# Antibody substitutions at a surface of pyridoxamine 5'-phosphate oxidase

The antibody Fv covered a largely nonpolar surface of pyridoxamine 5'-phosphate oxidase from Actinomycetota, formed by a strand with accessible backbone, neighbouring helices and their connecting loops. All structures and binding effects described here were computed, and none was measured experimentally.

Target sequence: MATWAEFADAEPDLAAFARERMAGRIVYLATLRLDGGPRVHPVSPWLAAGLLCVSFRDTSPMLREVGRDPRYAFHTAQPWDDHTGDHGEFMARGSLEELAPSHPAVVARPSQTAYGLVHYACSVAEAVATEYTDEEMPVRRRWTAPPSA

Starting antibody: VH: QVQLVQSGAEVKKPGSSVKVSCKASGGTSNSFVVSWVRQAPGQGLEWMGGIIANLDTVNYAQKFQGRVTITADESTSTAYMELSSLRSEDTAVYYCARLVPITDPKDGFYTNATLIWGQGTTVTVSS VL: QSALTQPASVSASPGQSITISCTGTSSDVGLLDFLSWYQQHPGKAPKLLIFDVKYRASGVSHRFSGSKSGNTASLTISGLQAEDEADYYCSSLLDAAILVFGTGTKVTVL

The two are predicted to dock like this:
Amino acid sequence: MATWAEFADAEPDLAAFARERMAGRIVYLATLRLDGGPRVHPVSPWLAAGLLCVSFRDTSPMLREVGRDPRYAFHTAQPWDDHTGDHGEFMARGSLEELAPSHPAVVARPSQTAYGLVHYACSVAEAVATEYTDEEMPVRRRWTAPPSA
Amino acid sequence: QVQLVQSGAEVKKPGSSVKVSCKASGGTSNSFVVSWVRQAPGQGLEWMGGIIANLDTVNYAQKFQGRVTITADESTSTAYMELSSLRSEDTAVYYCARLVPITDPKDGFYTNATLIWGQGTTVTVSS
Amino acid sequence: QSALTQPASVSASPGQSITISCTGTSSDVGLLDFLSWYQQHPGKAPKLLIFDVKYRASGVSHRFSGSKSGNTASLTISGLQAEDEADYYCSSLLDAAILVFGTGTKVTVL
């Protein structure tokens, strides 16, 4: 698995594509329930020093679920206007790594305070960009993190 | 805009203590994270310690452990640093530095944590 | 303990480019993850130039740029001007309340 920074260093154009589709937007993040079934949440990610971060309420059942199985996948939200203005989508999968409350990325979180949140970094195992053209089949680019040492 | 205002310059005798205040104004962040950094004449920046007020967490640089006390009062948005058993080599400018979020001016998606600095407090230790 | 090492001094003529290195120990991943660059003129508090390795703070000239390779971050000043004569520090965060500063670099404009 790789940090977002490692992914971005390996594939800077792909990471820029992803950022354009995530900035100021919700993404849909899937995790595993305790019974192994899927759960999907809208989240607002942010980048802090090469970490792609998300948060959940500390009362959320996702905390126990992620504690048992940290695997995630997310997909960008489609814009209402049928993609003619955005020209594509991004997905990633990997693992959620809990950030300590004293972690600088938690302080870096912009905007309004929300006491009662737990924060995670999204490590990247695989990333896929899908680019739409006006007339042709979608073009896909895929990146897979190198095996861990 | 967040600003940090420190207490005024002090002249102290060896063996005494000094307490420097750092008041934050402006901003709406709910975290109050302040480090203390000193700079002796002609020398570099030296981290002394830091506090995360909402977690009641304080860390001290090993060099100052036992001589420095860092506290904060969230109700007044003020941090304090007290250095005891002063020596002539403690003559320096003492800065408070608050950790705050900072975003790319073009794109609020990229963010980090960085320091905003007080104006500095000169402490002179002489007999 | 973690450390960030910089050259003690760098000098160049007006209009030239200089690069200041900031090299961390390799004891833990992430020493450069929250890396910032500060400029300090005599008698003044440090001023933020670059955060997160390469992003310029608001109002900072595009003559300043940052990069990272391996365990070394770099600040480049292009088109060197007299006002750039100052001390420059890199810094990092091991924790929100634990800072590491570089040893500092004095830039002299010849």

Residues are numbered sequentially along each chain. In the starting model, heavy-chain Phe109 and Thr111 of CDR-H3 paired their backbones with target Leu47, and heavy-chain Asp107 formed a salt bridge with target Arg19. Both chains met the target segment from Pro101 to Ala108. Each mutant was compared with its parent, the best design at that point.

## 1. Heavy-chain Leu99Phe and light-chain Asp52Gly

Heavy-chain Leu99Phe with light-chain Asp52Gly was predicted to be advantageous, and this mutant became the parent. Leucine had touched only target Val107, whereas phenylalanine also reached Pro104 and Ala108, plausibly covering this nonpolar helix more fully. Glycine gave up the aspartate's contact with target Ala49, which now met heavy-chain Tyr110 and formed a backbone hydrogen bond with heavy-chain Thr111. Either change could have contributed.

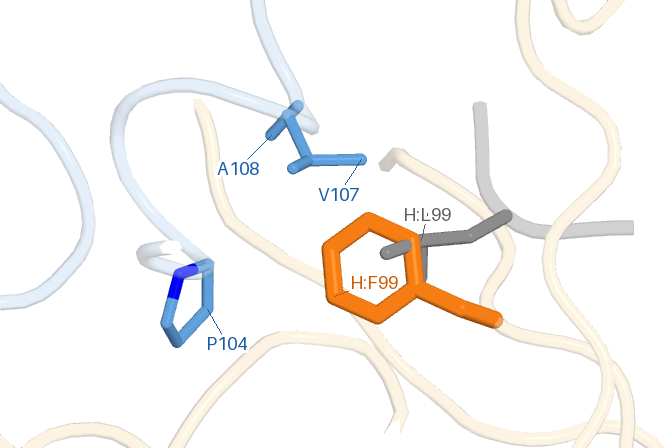
Heavy-chain Leu99Phe beside target Pro104, Val107 and Ala108, with the old side chain gray, the new one orange and target residues blue. In every panel, a dashed line is a polar contact in that particular model; the text goes by what most predictions agree on, which may be fewer bonds.

## 2. Heavy-chain Phe99Ser and Thr111Leu

Together, heavy-chain Phe99Ser and Thr111Leu were predicted to be severely damaging. No reliable binding arrangement emerged, so the new contacts were unknown. Serine removed the ring covering the target helix, while leucine altered a residue whose backbone had bonded to target Leu47 and Ala49.

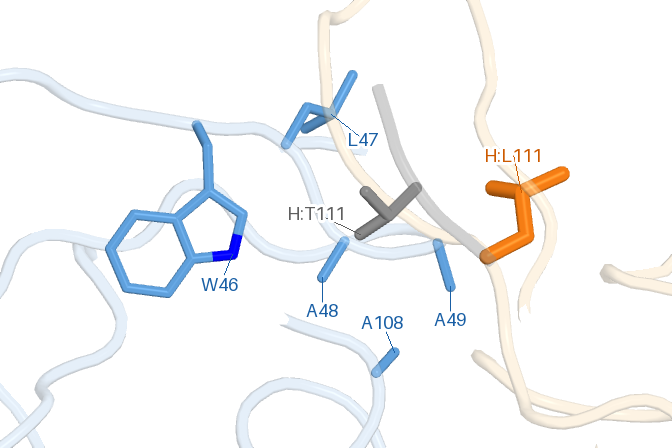
Heavy-chain Thr111Leu, superimposed on the parent's pose, near target Trp46, Leu47, Ala49 and Ala108.

## 3. Heavy-chain Ser31Tyr and Tyr110Lys

The mutant carrying heavy-chain Ser31Tyr and Tyr110Lys was predicted to be damaging. The new tyrosine rested against target Val107 and Ala114, where serine had only grazed Val107. Lysine kept contact with target Leu47 but lost Ala49, as did heavy-chain Thr111 and Asn112. Loosening around that alanine may have outweighed the added packing.

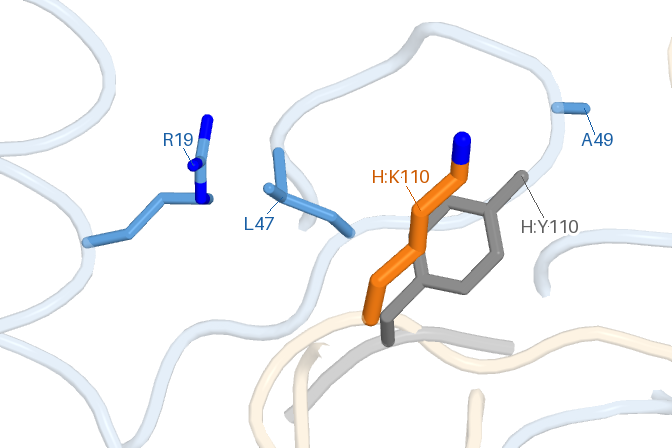
Heavy-chain Tyr110Lys with target Arg19, Leu47 and Ala49.

## 4. Heavy-chain Leu55Arg and Asp107Tyr

A severely damaging effect was predicted for heavy-chain Leu55Arg with Asp107Tyr. The antibody could not be placed with confidence. Leucine had lain against target Pro101 and Ser102, and aspartate had paired with target Arg19. Adding charge at the first site or removing it at the second could have been responsible.

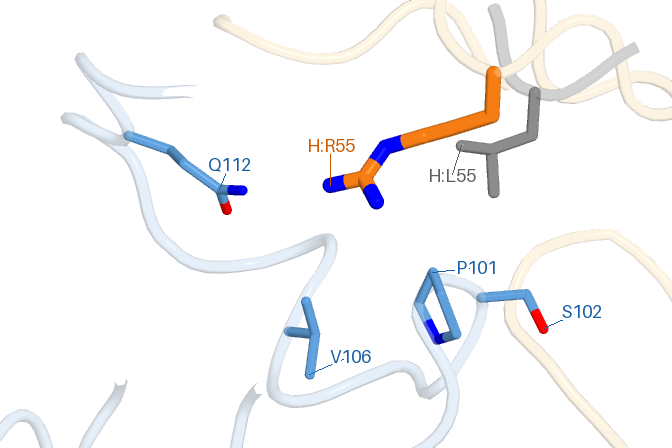
Heavy-chain Leu55Arg near target Pro101, Ser102, Val106 and Gln112.

## 5. Heavy-chain Phe99Ala

On its own, heavy-chain Phe99Ala was predicted to be severely damaging, and it yielded no dependable model of the complex. A methyl group is too small to span target Pro104, Val107 and Ala108 as the ring had, suggesting that the interface relied on nonpolar bulk here.

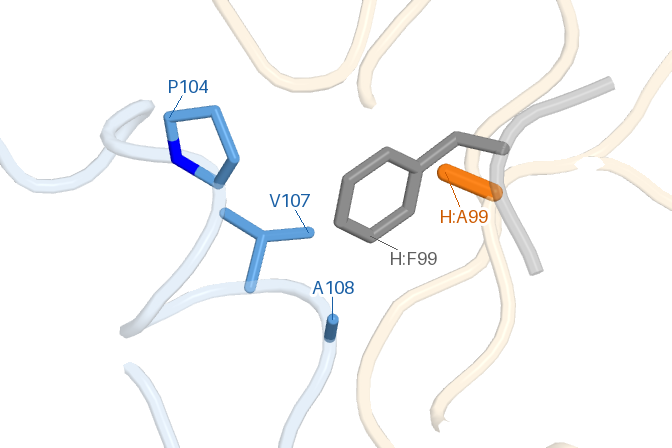
Heavy-chain Phe99Ala opposite target Pro104, Val107 and Ala108.

## 6. Heavy-chain Phe109Trp and light-chain Asp95Asn

Heavy-chain Phe109Trp and light-chain Asp95Asn were predicted to be tolerated without clear gain, so the parent was retained. Tryptophan occupied the same site among target Arg19, Met22, Ala23, Pro45, Trp46 and Leu47, kept the backbone bond and added Leu52. Asparagine still touched target Ser102 but lost the aspartate's hydrogen bond. The changes may have been individually neutral or may have offset each other.

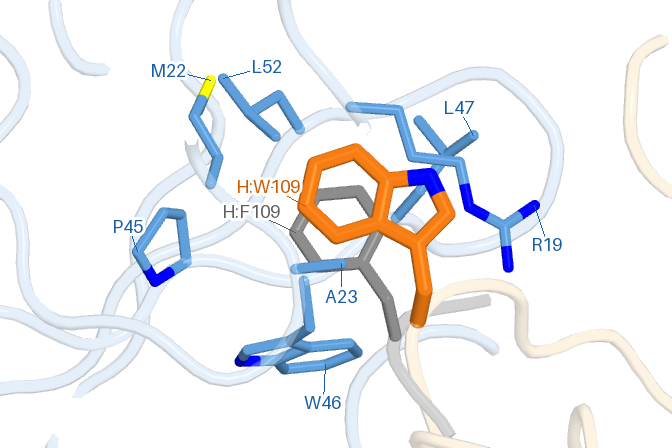
Heavy-chain Phe109Trp among target Arg19, Met22, Pro45, Trp46, Leu47 and Leu52.

## 7. Heavy-chain Pro101Glu and light-chain Asp33Glu and Leu93Phe

Combining heavy-chain Pro101Glu with light-chain Asp33Glu and Leu93Phe was predicted to be advantageous, and all three were carried forward. The residues kept their respective target partners, Ala108, Gly50 and Pro104. Elsewhere, heavy-chain Asp104 lost a salt bridge to target Arg19, and light-chain Val29 lost contact with target Glu97. Aromatic rings often sit well against proline, but these contacts did not explain the gain.

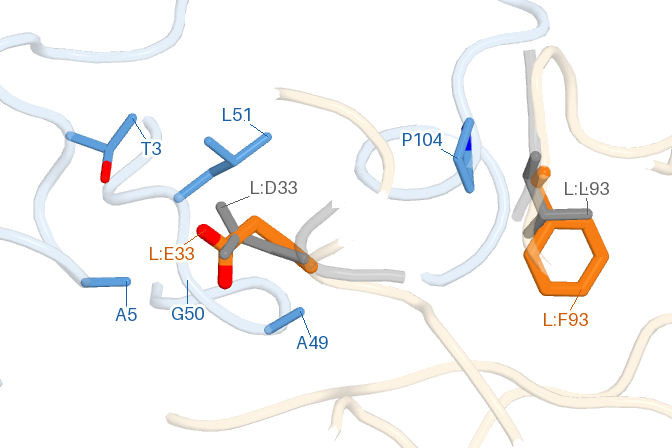
Light-chain Asp33Glu and Leu93Phe with target Thr3, Gly50, Leu51 and Pro104.

## 8. Heavy-chain Gly108Pro

Heavy-chain Gly108Pro was predicted to be advantageous and entered the parent. Glycine had only brushed target Pro110, and proline made no persistent contact. However, new hydrogen bonds joined heavy-chain Thr111 to the target Leu47 backbone and light-chain Glu33 to target Thr3. Proline restricts backbone motion and may have held CDR-H3 in a suitable shape.

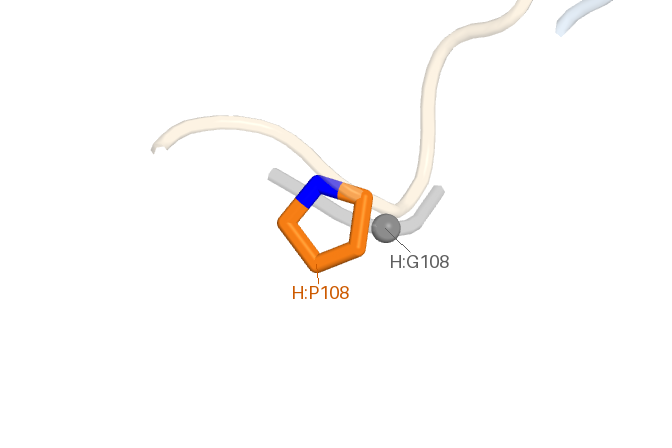
Heavy-chain Gly108Pro, with no target residue near enough to be drawn.

## 9. Heavy-chain Ser31Asn and Thr111Asp

The pairing of heavy-chain Ser31Asn with Thr111Asp was predicted to be damaging. Asparagine gained a hydrogen bond to the target Val107 backbone, and aspartate gained a salt bridge with target Arg109. Backbone pairing survived, but the threonine's additional bond to target Leu47 disappeared. That loss, or the cost of partly burying a carboxylate, may have exceeded the gains.

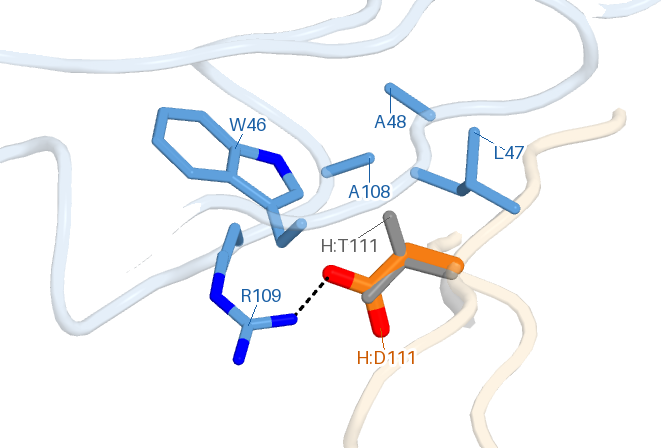
Heavy-chain Thr111Asp beside target Trp46, Leu47, Ala108 and Arg109.

## 10. Heavy-chain Asn112Gln

Heavy-chain Asn112Gln, a lengthening by one methylene group, was predicted to be damaging. Both amides lay against target Ala49, so the contacts offered no explanation. A preference for a shorter side chain was one possible inference.

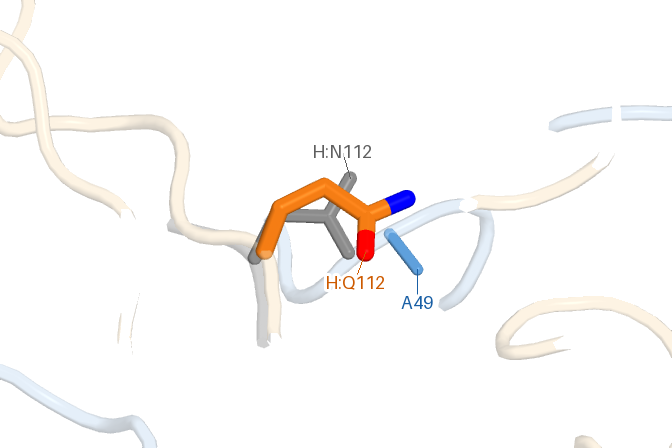
Heavy-chain Asn112Gln next to target Ala49.

## 11. Heavy-chain Asn30Ile and Phe99Leu

Introducing heavy-chain Asn30Ile alongside the reversion Phe99Leu was predicted to be damaging. Isoleucine settled against target Ala108 and Pro110, where asparagine had made only glancing contact with Pro110. Leucine retained target Val107 but relinquished Pro104 and Ala108, and light-chain Glu33 lost its bond to target Thr3. The result was consistent with a need for the ring, although the isoleucine's effect was not separated.

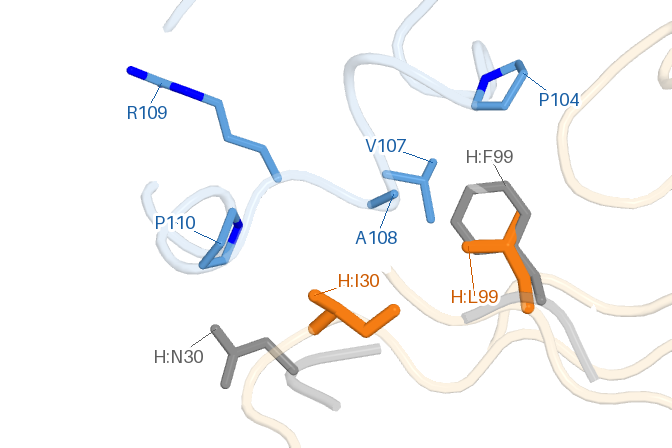
Heavy-chain Phe99Leu and Asn30Ile with target Pro104, Val107, Ala108 and Pro110.

## 12. Heavy-chain Glu101Trp

The single change heavy-chain Glu101Trp was predicted to be severely damaging. Tryptophan kept the contact with target Ala108 and added Arg109, which did not account for the decline. Because uncharged proline had also been accommodated here, excess bulk seemed a plausible cause, perhaps compounded by the loss of charge.

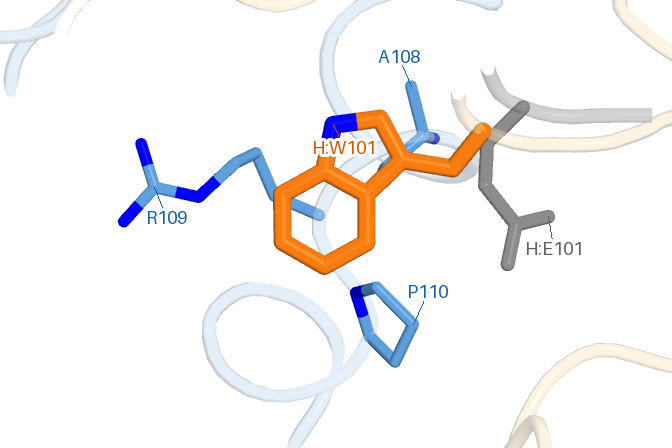
Heavy-chain Glu101Trp near target Ala108, Arg109 and Pro110.

## 13. Heavy-chain Thr111Leu and Asn112Leu

For heavy-chain Thr111Leu with Asn112Leu, the predicted effect was damaging. Heavy-chain Leu111 contacted target Trp46, Ala108, Arg109 and Pro110, but of the threonine's hydrogen bonds it kept only the backbone pairing with Leu47. Heavy-chain Leu112 left target Ala49 and scarcely reached Ala108, while the light-chain bond to target Thr3 was also lost. Added nonpolar contact apparently did not compensate for poorer alignment along the strand.

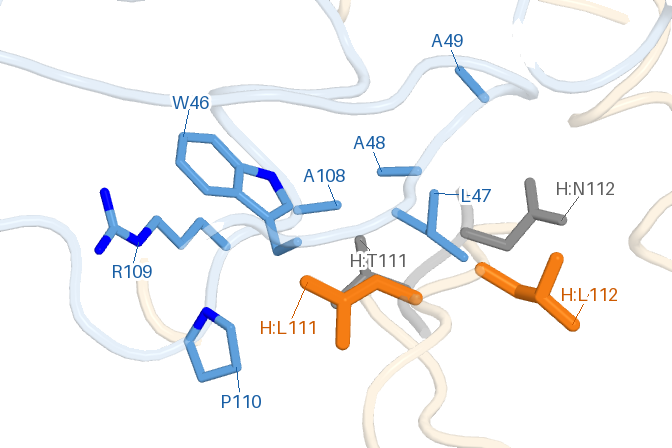
Heavy-chain Thr111Leu and Asn112Leu with target Trp46 to Ala49 and Ala108 to Pro110.

## 14. Heavy-chain Ile52Met and Asn112Asp

Heavy-chain Ile52Met and Asn112Asp were jointly predicted to be advantageous, and both were adopted. Methionine preserved the contact with target Ser102, and aspartate that with target Ala49, leaving the gain unexplained. Methionine is more flexible than isoleucine, and aspartate adds charge without adding length, but neither change was tested alone.

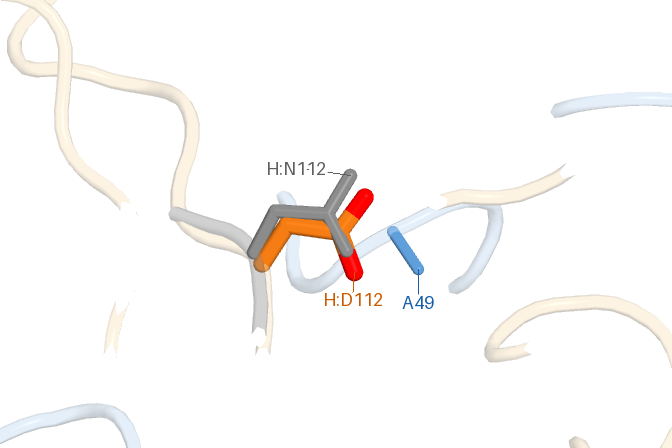
Heavy-chain Asn112Asp beside target Ala49.

## 15. Heavy-chain Phe109Glu and Asp112Val and light-chain Asp95His

Heavy-chain Phe109Glu and Asp112Val, together with light-chain Asp95His, were predicted to be severely damaging. No trustworthy complex was obtained. Glutamate would be poorly suited to the ring's mostly nonpolar site around target Met22 and Leu47, even with Arg19 nearby. Replacing the aspartates that had met target Ala49 and Ser102 may also have contributed.

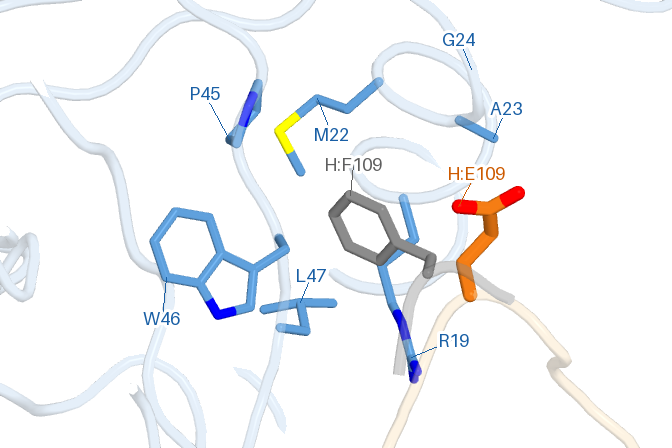
Heavy-chain Phe109Glu among target Arg19, Met22, Ala23, Pro45, Trp46 and Leu47.

## Final design and preferences of the target

Mutant 14 was the best design overall, with a confidently modelled interface and a large predicted advantage over the start. It carried heavy-chain Ile52Met, Leu99Phe, Pro101Glu, Gly108Pro and Asn112Asp, and light-chain Asp33Glu, Asp52Gly and Leu93Phe.

Final antibody: VH: QVQLVQSGAEVKKPGSSVKVSCKASGGTSNSFVVSWVRQAPGQGLEWMGGIMANLDTVNYAQKFQGRVTITADESTSTAYMELSSLRSEDTAVYYCARFVEITDPKDPFYTDATLIWGQGTTVTVSS VL: QSALTQPASVSASPGQSITISCTGTSSDVGLLEFLSWYQQHPGKAPKLLIFGVKYRASGVSHRFSGSKSGNTASLTISGLQAEDEADYYCSSFLDAAILVFGTGTKVTVL

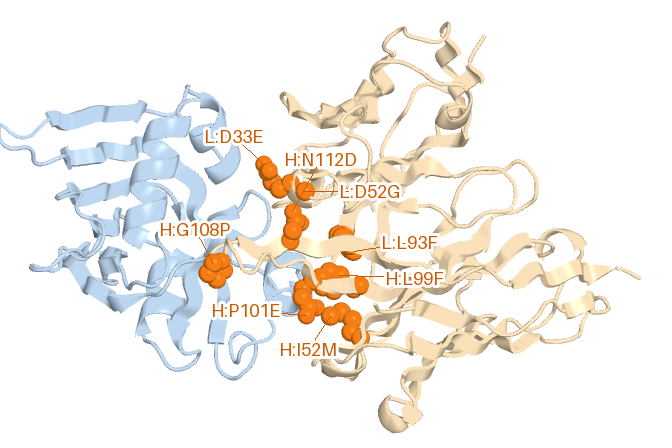
The whole final complex, with the target pale blue, the antibody pale orange and side chains differing from the start as orange spheres.

The predictions favored aromatic residues at two heavy-chain positions: phenylalanine at 99, over target Pro104, Val107 and Ala108, and phenylalanine or possibly tryptophan at 109, beside target Met22 and Leu47. In the same loop they favored proline at 108, tyrosine at 110, a short polar residue at 112, and threonine at 111, hydrogen-bonded to the backbone of target Leu47 and Ala49.

Around this core, the favored model placed light-chain Phe34 and Phe93 on target Pro104 and heavy-chain Leu55 on target Pro101. Salt bridges linked heavy-chain Asp107 to target Arg19, and light-chain Lys54 and Lys68 to target Asp9 and Glu6, although these contributions were not isolated.

Within the heavy chain, the predictions argued against a small residue at 99, tryptophan at 101 and glutamine at 112. Less directly, they disfavored charge at 109 to 111 and leucine at 111. Extra contacts brought no predicted benefit when hydrogen bonds along the target strand were lost in exchange.